A protein surface that sets charged side chains among nonpolar ones poses a chemical problem for an antibody: covering the nonpolar groups also strips water from the charges, a cost that new interactions must repay. The target here, a helix-turn-helix protein from an unclassified Butyrivibrio, presents such a surface across its helices and adjoining loops.

Target sequence: MTSKAYIDEIRRKVRRYRIELSITQTDMAEMTGLSLSFIKKFENGNSISAENLFKILIVLDLADMVNNSIPDLEKSPSAYIESQKNKTKQRAHKKSADRKTNFKWGDEQ

Starting antibody Fv: VH: QVQLVQSGAEVKKPGASVKVSCKAFGYNFTLLAIHWVRQAPGQGLEWVGWIAPLLDETKYAQKFQGRVTMTRDTSISTAYMELSRLRSDDTAVYYCARRPFGLESTQGYVWGQGTMVTVSS VL: DIQMTQSPSSVSASVGDRVTIACRASQDIDDDLNWYQQRPGKAPQLLIYAADNLQSGVPSRFSGSGSGTDFTLTINSLQPEDFATYYCQQVSSAPYTFGGGTKLEIK

Predicted structure:
Amino acid sequence: MTSKAYIDEIRRKVRRYRIELSITQTDMAEMTGLSLSFIKKFENGNSISAENLFKILIVLDLADMVNNSIPDLEKSPSAYIESQKNKTKQRAHKKSADRKTNFKWGDEQ
Amino acid sequence: QVQLVQSGAEVKKPGASVKVSCKAFGYNFTLLAIHWVRQAPGQGLEWVGWIAPLLDETKYAQKFQGRVTMTRDTSISTAYMELSRLRSDDTAVYYCARRPFGLESTQGYVWGQGTMVTVSS
Amino acid sequence: DIQMTQSPSSVSASVGDRVTIACRASQDIDDDLNWYQQRPGKAPQLLIYAADNLQSGVPSRFSGSGSGTDFTLTINSLQPEDFATYYCQQVSSAPYTFGGGTKLEIK
């Protein structure tokens, strides 16, 4: 699946979340501080910077879910095990590997 | 009912600063931007800027860049506009406003009562 | 910045007349245009949002049309209470500029 295809799926899903929450495009613009024209263009296929995408994700209460889907490979096995104790208490130990962070695409105003 | 209540009139000398407050009632303050609009006596409306309270995002008209700061205190549902280095052509009524949210269109567009700021030597 | 050119700057009309006010944007703003009525000494009030949507509580004699760069506000069968100044505002991208206003005077 191409990067374009991934962002197109994210665009489609984010738009659906907005509609299901009864948030208009104008509401989204005012909640994010992005322009209404930017919101309209993004939902219509225009590119988006990672920072601006996260403004939308925060408004939809999806930002933590997306951030947590990328493992923090710089954490030690001890920190990983401690995190699992807070959720399930019975998980096996695994070592995490280090990884680079994402970078942003260009901004839209 | 949805209401925006602004601080009282101010008289300032050139070079001073003014900070106008706008307290919101009757809705979740973080949901919608607060716009600031001014009107000099006998003149038209001029958009100054906005603040989106949830993310603390601001945008200002280019004319005011470097002189205006918009802030908010979400704990008391209050937005602020501070304008510095005042000059006589900053004399105007300053309004805060928010638009209807989604299905709240029956409440109409909400404006504060206006705050007269007079800059005179 | 998007410039908004509003015309005419003033108009005199009689009760019952049809009045049309034009607003032109310096670039395409889709339908992201609001119309406001301002009575003397009062804050502006929203009449129309998204070019052609009547705000709740606004009389049906008000209507808006247009998209892109050219927009109109129409008042059918003018009433004495319609004496006011009218402004358009683009809300497509900041700064959210206003037109210069149209003062409507009743003969």

Antibody residues carry the prefix H: or L: for the heavy or light chain and are numbered sequentially along each chain; target residues have no prefix. All structures and outcomes come from computation, and none is measured. Each mutant is compared with the template, the best design up to that point, and a replacement is carried forward only if it improves on that design.

## L:Y96W

The replacement L:Y96W, in CDR-L3, is predicted to weaken binding. The tyrosine only grazes target residues L34, S35 and L36, and with tryptophan the complex cannot be modelled reliably. The larger ring may be hard to accommodate beside this stretch, so the template keeps its tyrosine.

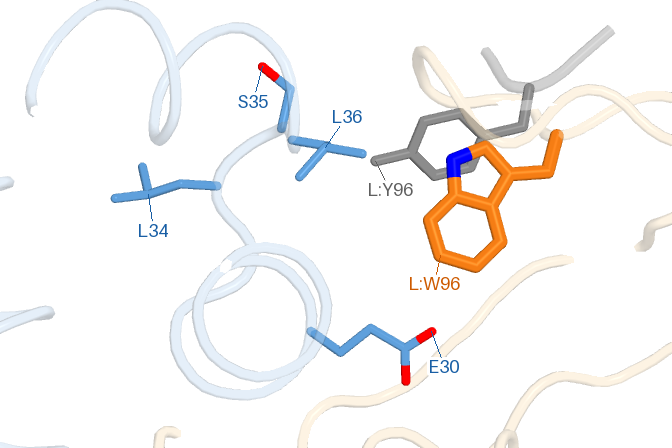
L:Y96W beside E30, L34, S35 and L36, with the old side chain in gray, the new one in orange and target residues in blue. These views use one predicted model apiece and draw its polar contacts as dashes; a bond that most other predictions lack is treated as absent in the text.

## H:L103S

In CDR-H3, H:L103S is predicted to strengthen binding, and the mutant becomes the template. Neither leucine nor serine makes lasting contact with the target, and the only change elsewhere is that H:R99 stops packing against E30. The contacts do not explain the gain, although a small polar residue may suit the loop itself better.

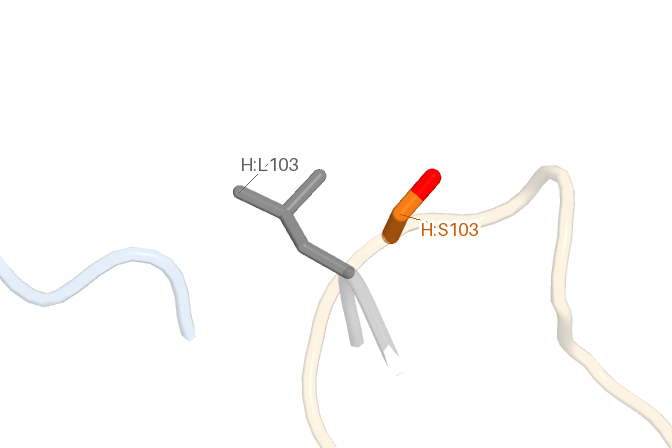
H:L103S, with no target residue near enough to be shown.

## H:L54D

Binding is predicted to weaken sharply with H:L54D, in CDR-H2. The leucine lightly touches M31 and V59, both nonpolar, whereas the aspartate mutant has no dependable bound structure. A likely reason is the cost of bringing a carboxylate out of water beside groups that cannot compensate its charge. Leucine stays.

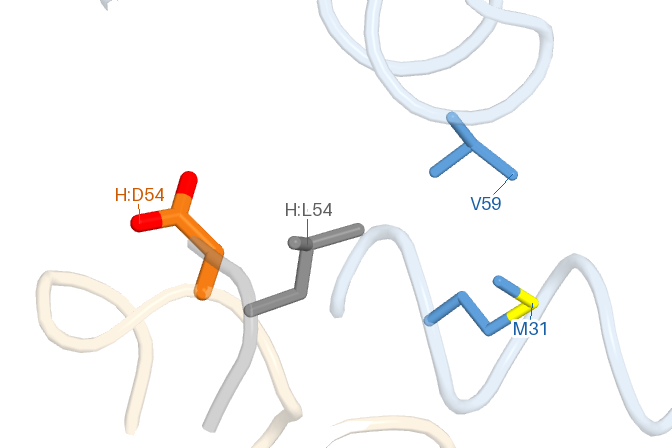
H:L54D near M31 and V59, with the mutant superimposed on the template's pose.

## H:G102K

H:G102K, in CDR-H3, is predicted to weaken binding and is set aside. The glycine backbone forms a hydrogen bond to D27, while lysine finds no stable partner on the target. Neighbouring H:F101 also loses its packing against D27, although H:R99 regains contact with E30. Glycine may permit a backbone shape that holds this part of the loop against D27.

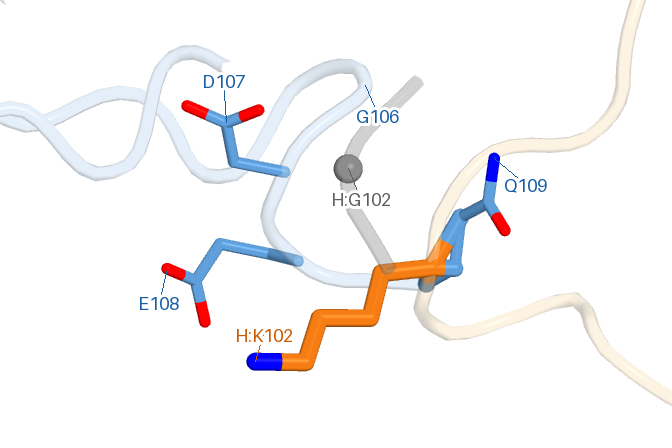
H:G102K with target residues G106, D107, E108 and Q109, the template being superimposed on the mutant's pose.

## H:P100K

Replacing the CDR-H3 proline, H:P100K, is predicted to strengthen binding. Neither residue engages the target consistently, but the backbone of L:A94 gains a hydrogen bond to S35. The benefit therefore seems indirect, perhaps because removing the proline ring lets the adjacent loops settle differently. Lysine joins H:L103S in the template.

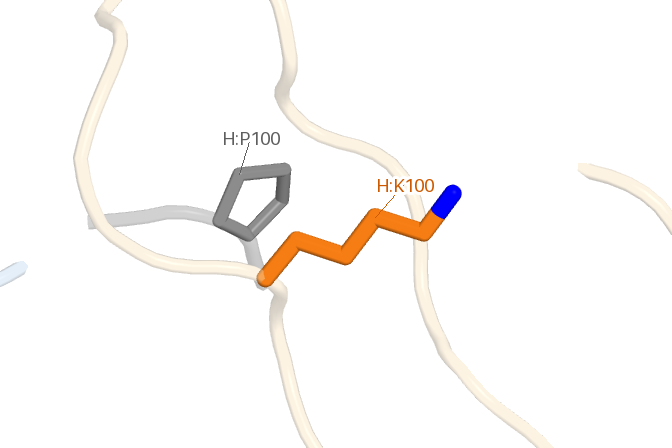
H:P100K, with no target residue within drawing distance.

## H:A33Y

The CDR-H1 mutant H:A33Y is predicted to weaken binding greatly. Alanine packs against E30, and its backbone hydrogen bonds to that residue; with tyrosine, no trustworthy arrangement of the complex emerges. So close an approach of the main chain probably leaves room for a methyl group but not for a phenol ring. Alanine is retained.

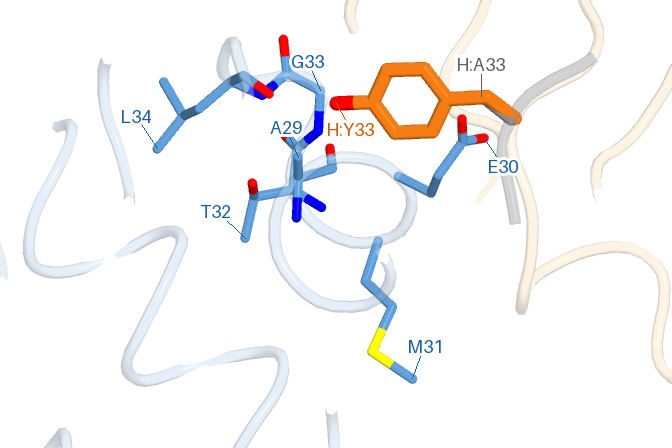
H:A33Y overlaid on the template's pose, beside the target segment from A29 to L34.

## H:E57R

Reversing a charge in CDR-H2 with H:E57R is predicted to weaken binding severely. The glutamate packs against K55 and forms a salt bridge with it, while the arginine mutant cannot be placed on the target with confidence. Arginine would remove the ion pair and bring like charges together, which plausibly accounts for the loss. The template is unchanged.

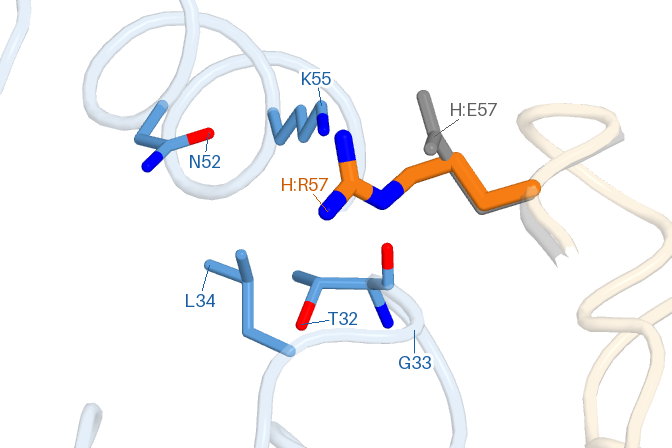
H:E57R overlaid on the template's pose, near T32, G33, L34, N52 and K55.

## H:E57W

At the same position, H:E57W is also predicted to weaken binding by a wide margin. Tryptophan cannot reproduce the salt bridge to K55, and again the bound structure is uncertain. Because a neutral residue fares badly too, repulsion cannot be the whole explanation. Both mutants lose the carboxylate and add bulk, and either change may matter. Glutamate remains.

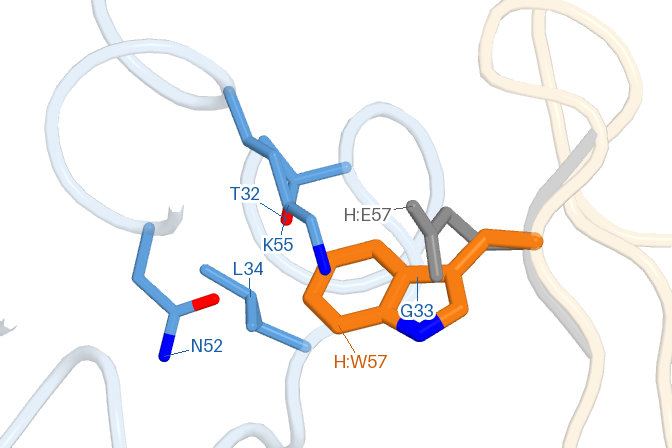
H:E57W in the template's pose, with T32, G33, L34, N52 and K55.

## H:R99H

With H:R99H, in CDR-H3, binding is predicted to weaken markedly, so arginine is kept. Histidine preserves the packing against T26 and E30 but not the salt bridge to D27, as expected of a shorter, mostly neutral side chain. Farther away, H:E57 stops packing against K55, and backbone hydrogen bonds from L:S92 to S37 and from L:A94 to S35 disappear. The arginine's ion pair may thus help seat both chains.

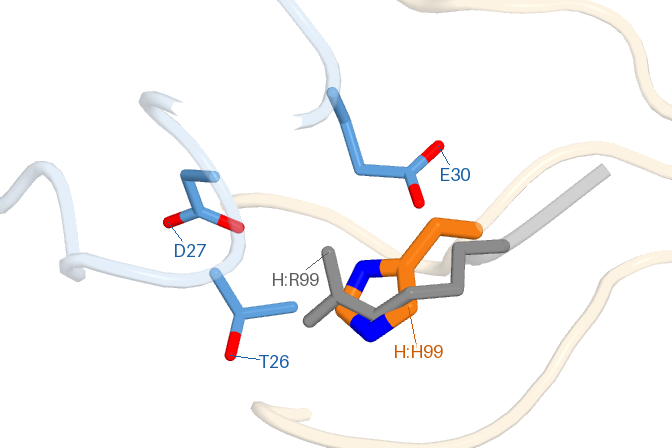
H:R99H beside T26, D27 and E30.

## H:P53I

H:P53I, in CDR-H2, is predicted to strengthen binding and enters the template. Like the proline, isoleucine has no persistent contact with the target, but nearby H:W50 now packs against A29. A small adjustment of the loop may bring the tryptophan closer to the target helix.

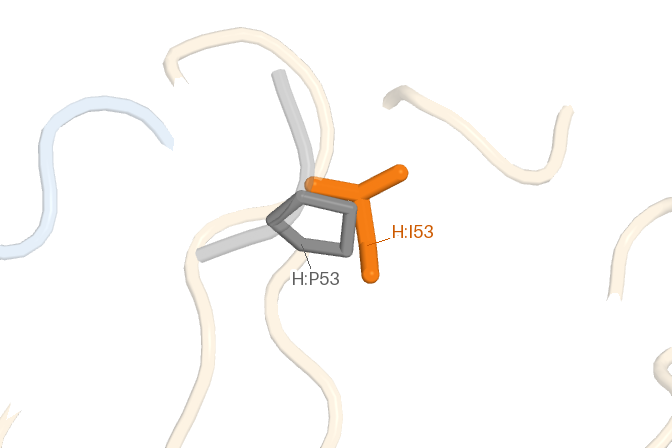
H:P53I, with no target residue close enough to appear.

## H:T106D

Adding an acid to CDR-H3 through H:T106D is predicted to strengthen binding. Neither threonine nor aspartate holds a contact with the target, and none changes elsewhere, so the interface offers no direct explanation. An effect on loop conformation or longer-range electrostatics is possible. The aspartate is carried forward.

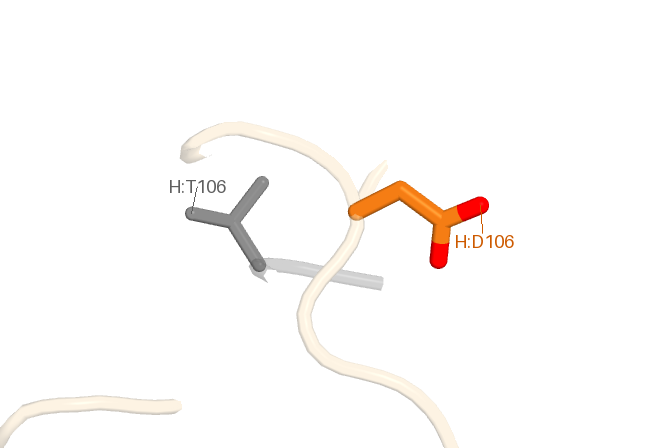
H:T106D, with the preceding template superimposed on the mutant's pose and no target residue in range.

## L:D32Y

In CDR-L1, L:D32Y is predicted to weaken binding substantially. The aspartate packs against L36 and forms a salt bridge with K40; tyrosine touches both but supplies no charge. L:D30 and L:D31 lose their own salt bridges to K40, and L:A94 its hydrogen bond to S35, while the H:G102 backbone regains its bond to D27. The ring appears to disrupt the whole acidic cluster around the lysine, and it is not adopted.

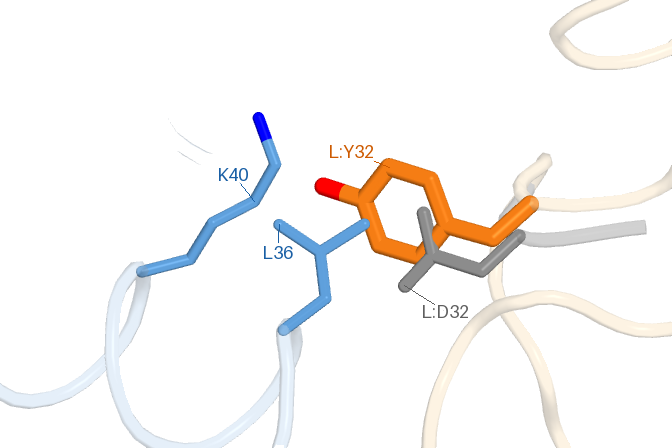
L:D32Y beside L36 and K40.

## L:S92D

The CDR-L3 replacement L:S92D is predicted to leave binding essentially unchanged. Serine hydrogen bonds to L36 and S37 through its backbone, and aspartate preserves these bonds while adding some packing against S37. Reliance on the main chain would explain why the new side chain matters little. The template keeps serine.

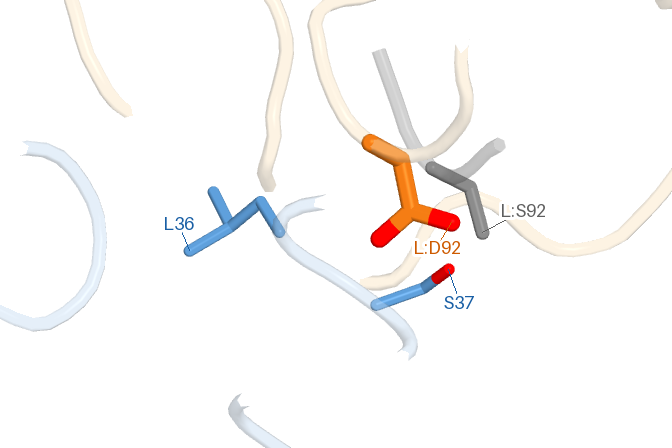
L:S92D next to L36 and S37.

## H:G26Y

Predicted binding stays about the same with H:G26Y, in CDR-H1. Glycine only brushes Q109, the last residue of the target, and tyrosine makes no sustained contact. The position seems to lie at the margin of the site, where a ring neither helps nor obstructs, and glycine is retained.

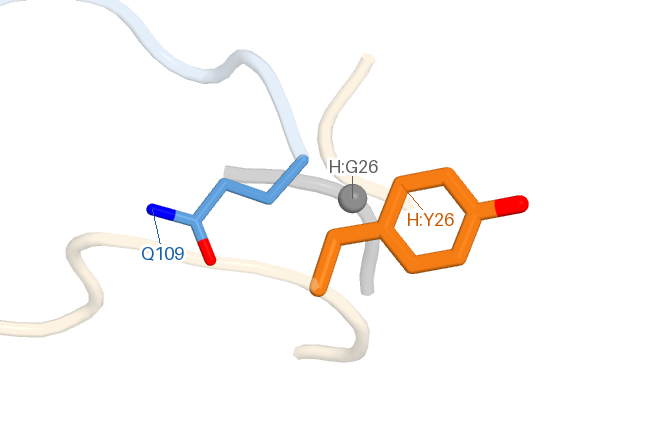
H:G26Y near Q109.

## H:L54N

H:L54N, in CDR-H2, is predicted to weaken binding. In the current template the leucine packs against V59 and F103, whereas asparagine just reaches V59. Together with H:L54D, this suggests that the patch prefers a nonpolar partner. The neutral amide costs less than the acid did, although the mutants derive from different templates. Leucine again stays.

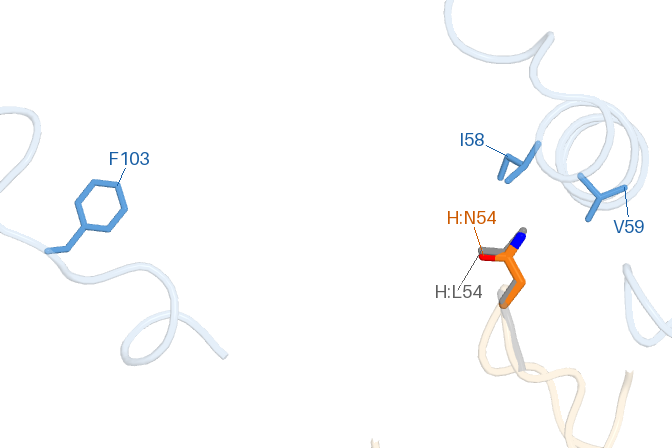
H:L54N with I58, V59 and F103.

## L:D32W

The mutant L:D32W is predicted to weaken binding greatly and is discarded. Tryptophan lies against L36 and K40, but the aspartate's salt bridge is gone, as are that of L:D31 and the hydrogen bond from L:A94 to S35. H:G102 again recovers its backbone bond to D27. As with tyrosine, aromatic packing seems a poor substitute for charge pairing with K40.

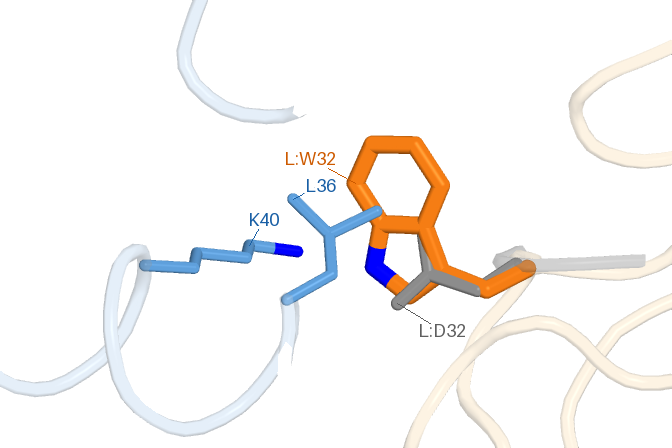
L:D32W beside L36 and K40.

## L:A94Y

Enlarging a CDR-L3 side chain with L:A94Y is predicted to weaken binding. Alanine offers a backbone hydrogen bond to S35; tyrosine instead bonds to the backbone of G33 and L34 and packs along G33, L34 and S35. H:F101 also gains contact with I23. However, H:W50 leaves A29, and L:S92 loses backbone hydrogen bonds to L36 and S37. The ring apparently makes its contacts at the expense of more useful ones, so alanine remains.

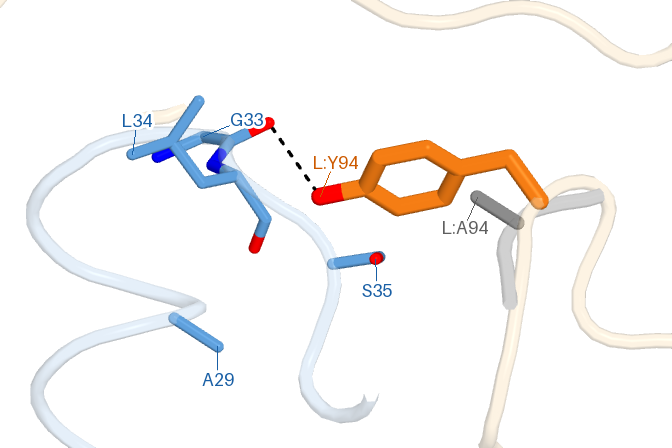
L:A94Y among A29, G33, L34 and S35.

## L:S92Y

L:S92Y is predicted to have little effect on binding. Tyrosine keeps the main-chain pairing with S37 and packs against that residue, but gives up serine's other backbone bonds to L36 and S37. The added packing may offset the loss, consistent with the tolerance seen for aspartate. Serine stays in the template.

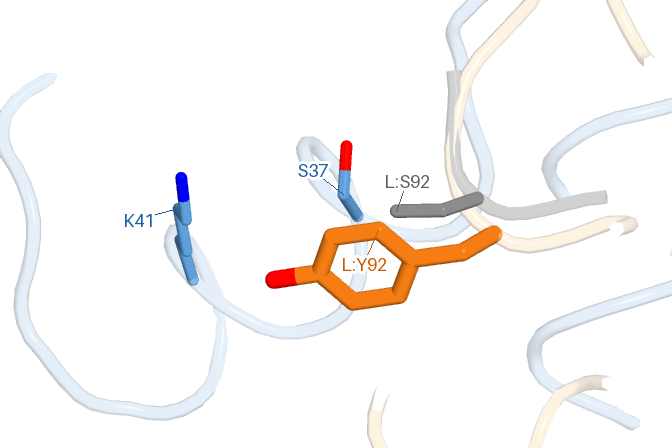
L:S92Y near S37 and K41.

## The resulting design and the needs of the site

The best design in the series carries H:P53I/H:P100K/H:L103S/H:T106D. It is predicted to bind far more strongly than the starting Fv, and its interface is modelled with confidence.

Final sequence: VH: QVQLVQSGAEVKKPGASVKVSCKAFGYNFTLLAIHWVRQAPGQGLEWVGWIAILLDETKYAQKFQGRVTMTRDTSISTAYMELSRLRSDDTAVYYCARRKFGSESDQGYVWGQGTMVTVSS VL: DIQMTQSPSSVSASVGDRVTIACRASQDIDDDLNWYQQRPGKAPQLLIYAADNLQSGVPSRFSGSGSGTDFTLTINSLQPEDFATYYCQQVSSAPYTFGGGTKLEIK

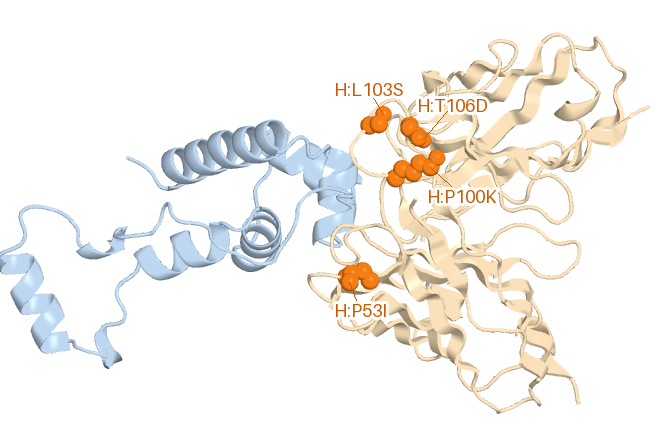
The final complex, with the target in pale blue, the antibody in pale orange and the side chains that differ from the start as orange spheres.

None of the retained replacements makes steady contact with the target. The predicted gains arise in CDR-H2 and CDR-H3 beside the contacting residues, possibly by changing how the loops present them.

At the interface itself, the predictions favor matched charges: arginine at H:99 for D27, glutamate at H:57 for K55, and aspartate at L:32, supported by L:D30 and L:D31, for K40. They also favor a nonpolar side chain at H:54 against V59 and F103, next to the packing of H:L55 on I58 and V59. Small residues suit H:33, where the backbone approaches E30, and L:94, beside S35. H:H35 and H:W50 also contact E30 in the model, although no mutant tests them. L:92 works mainly through its backbone and accepts serine, aspartate or tyrosine.

The changes to avoid, by these predictions, are removing or reversing a paired charge, placing a polar group at H:54, putting lysine in place of H:G102, and adding aromatic bulk at H:33, L:94 or L:96.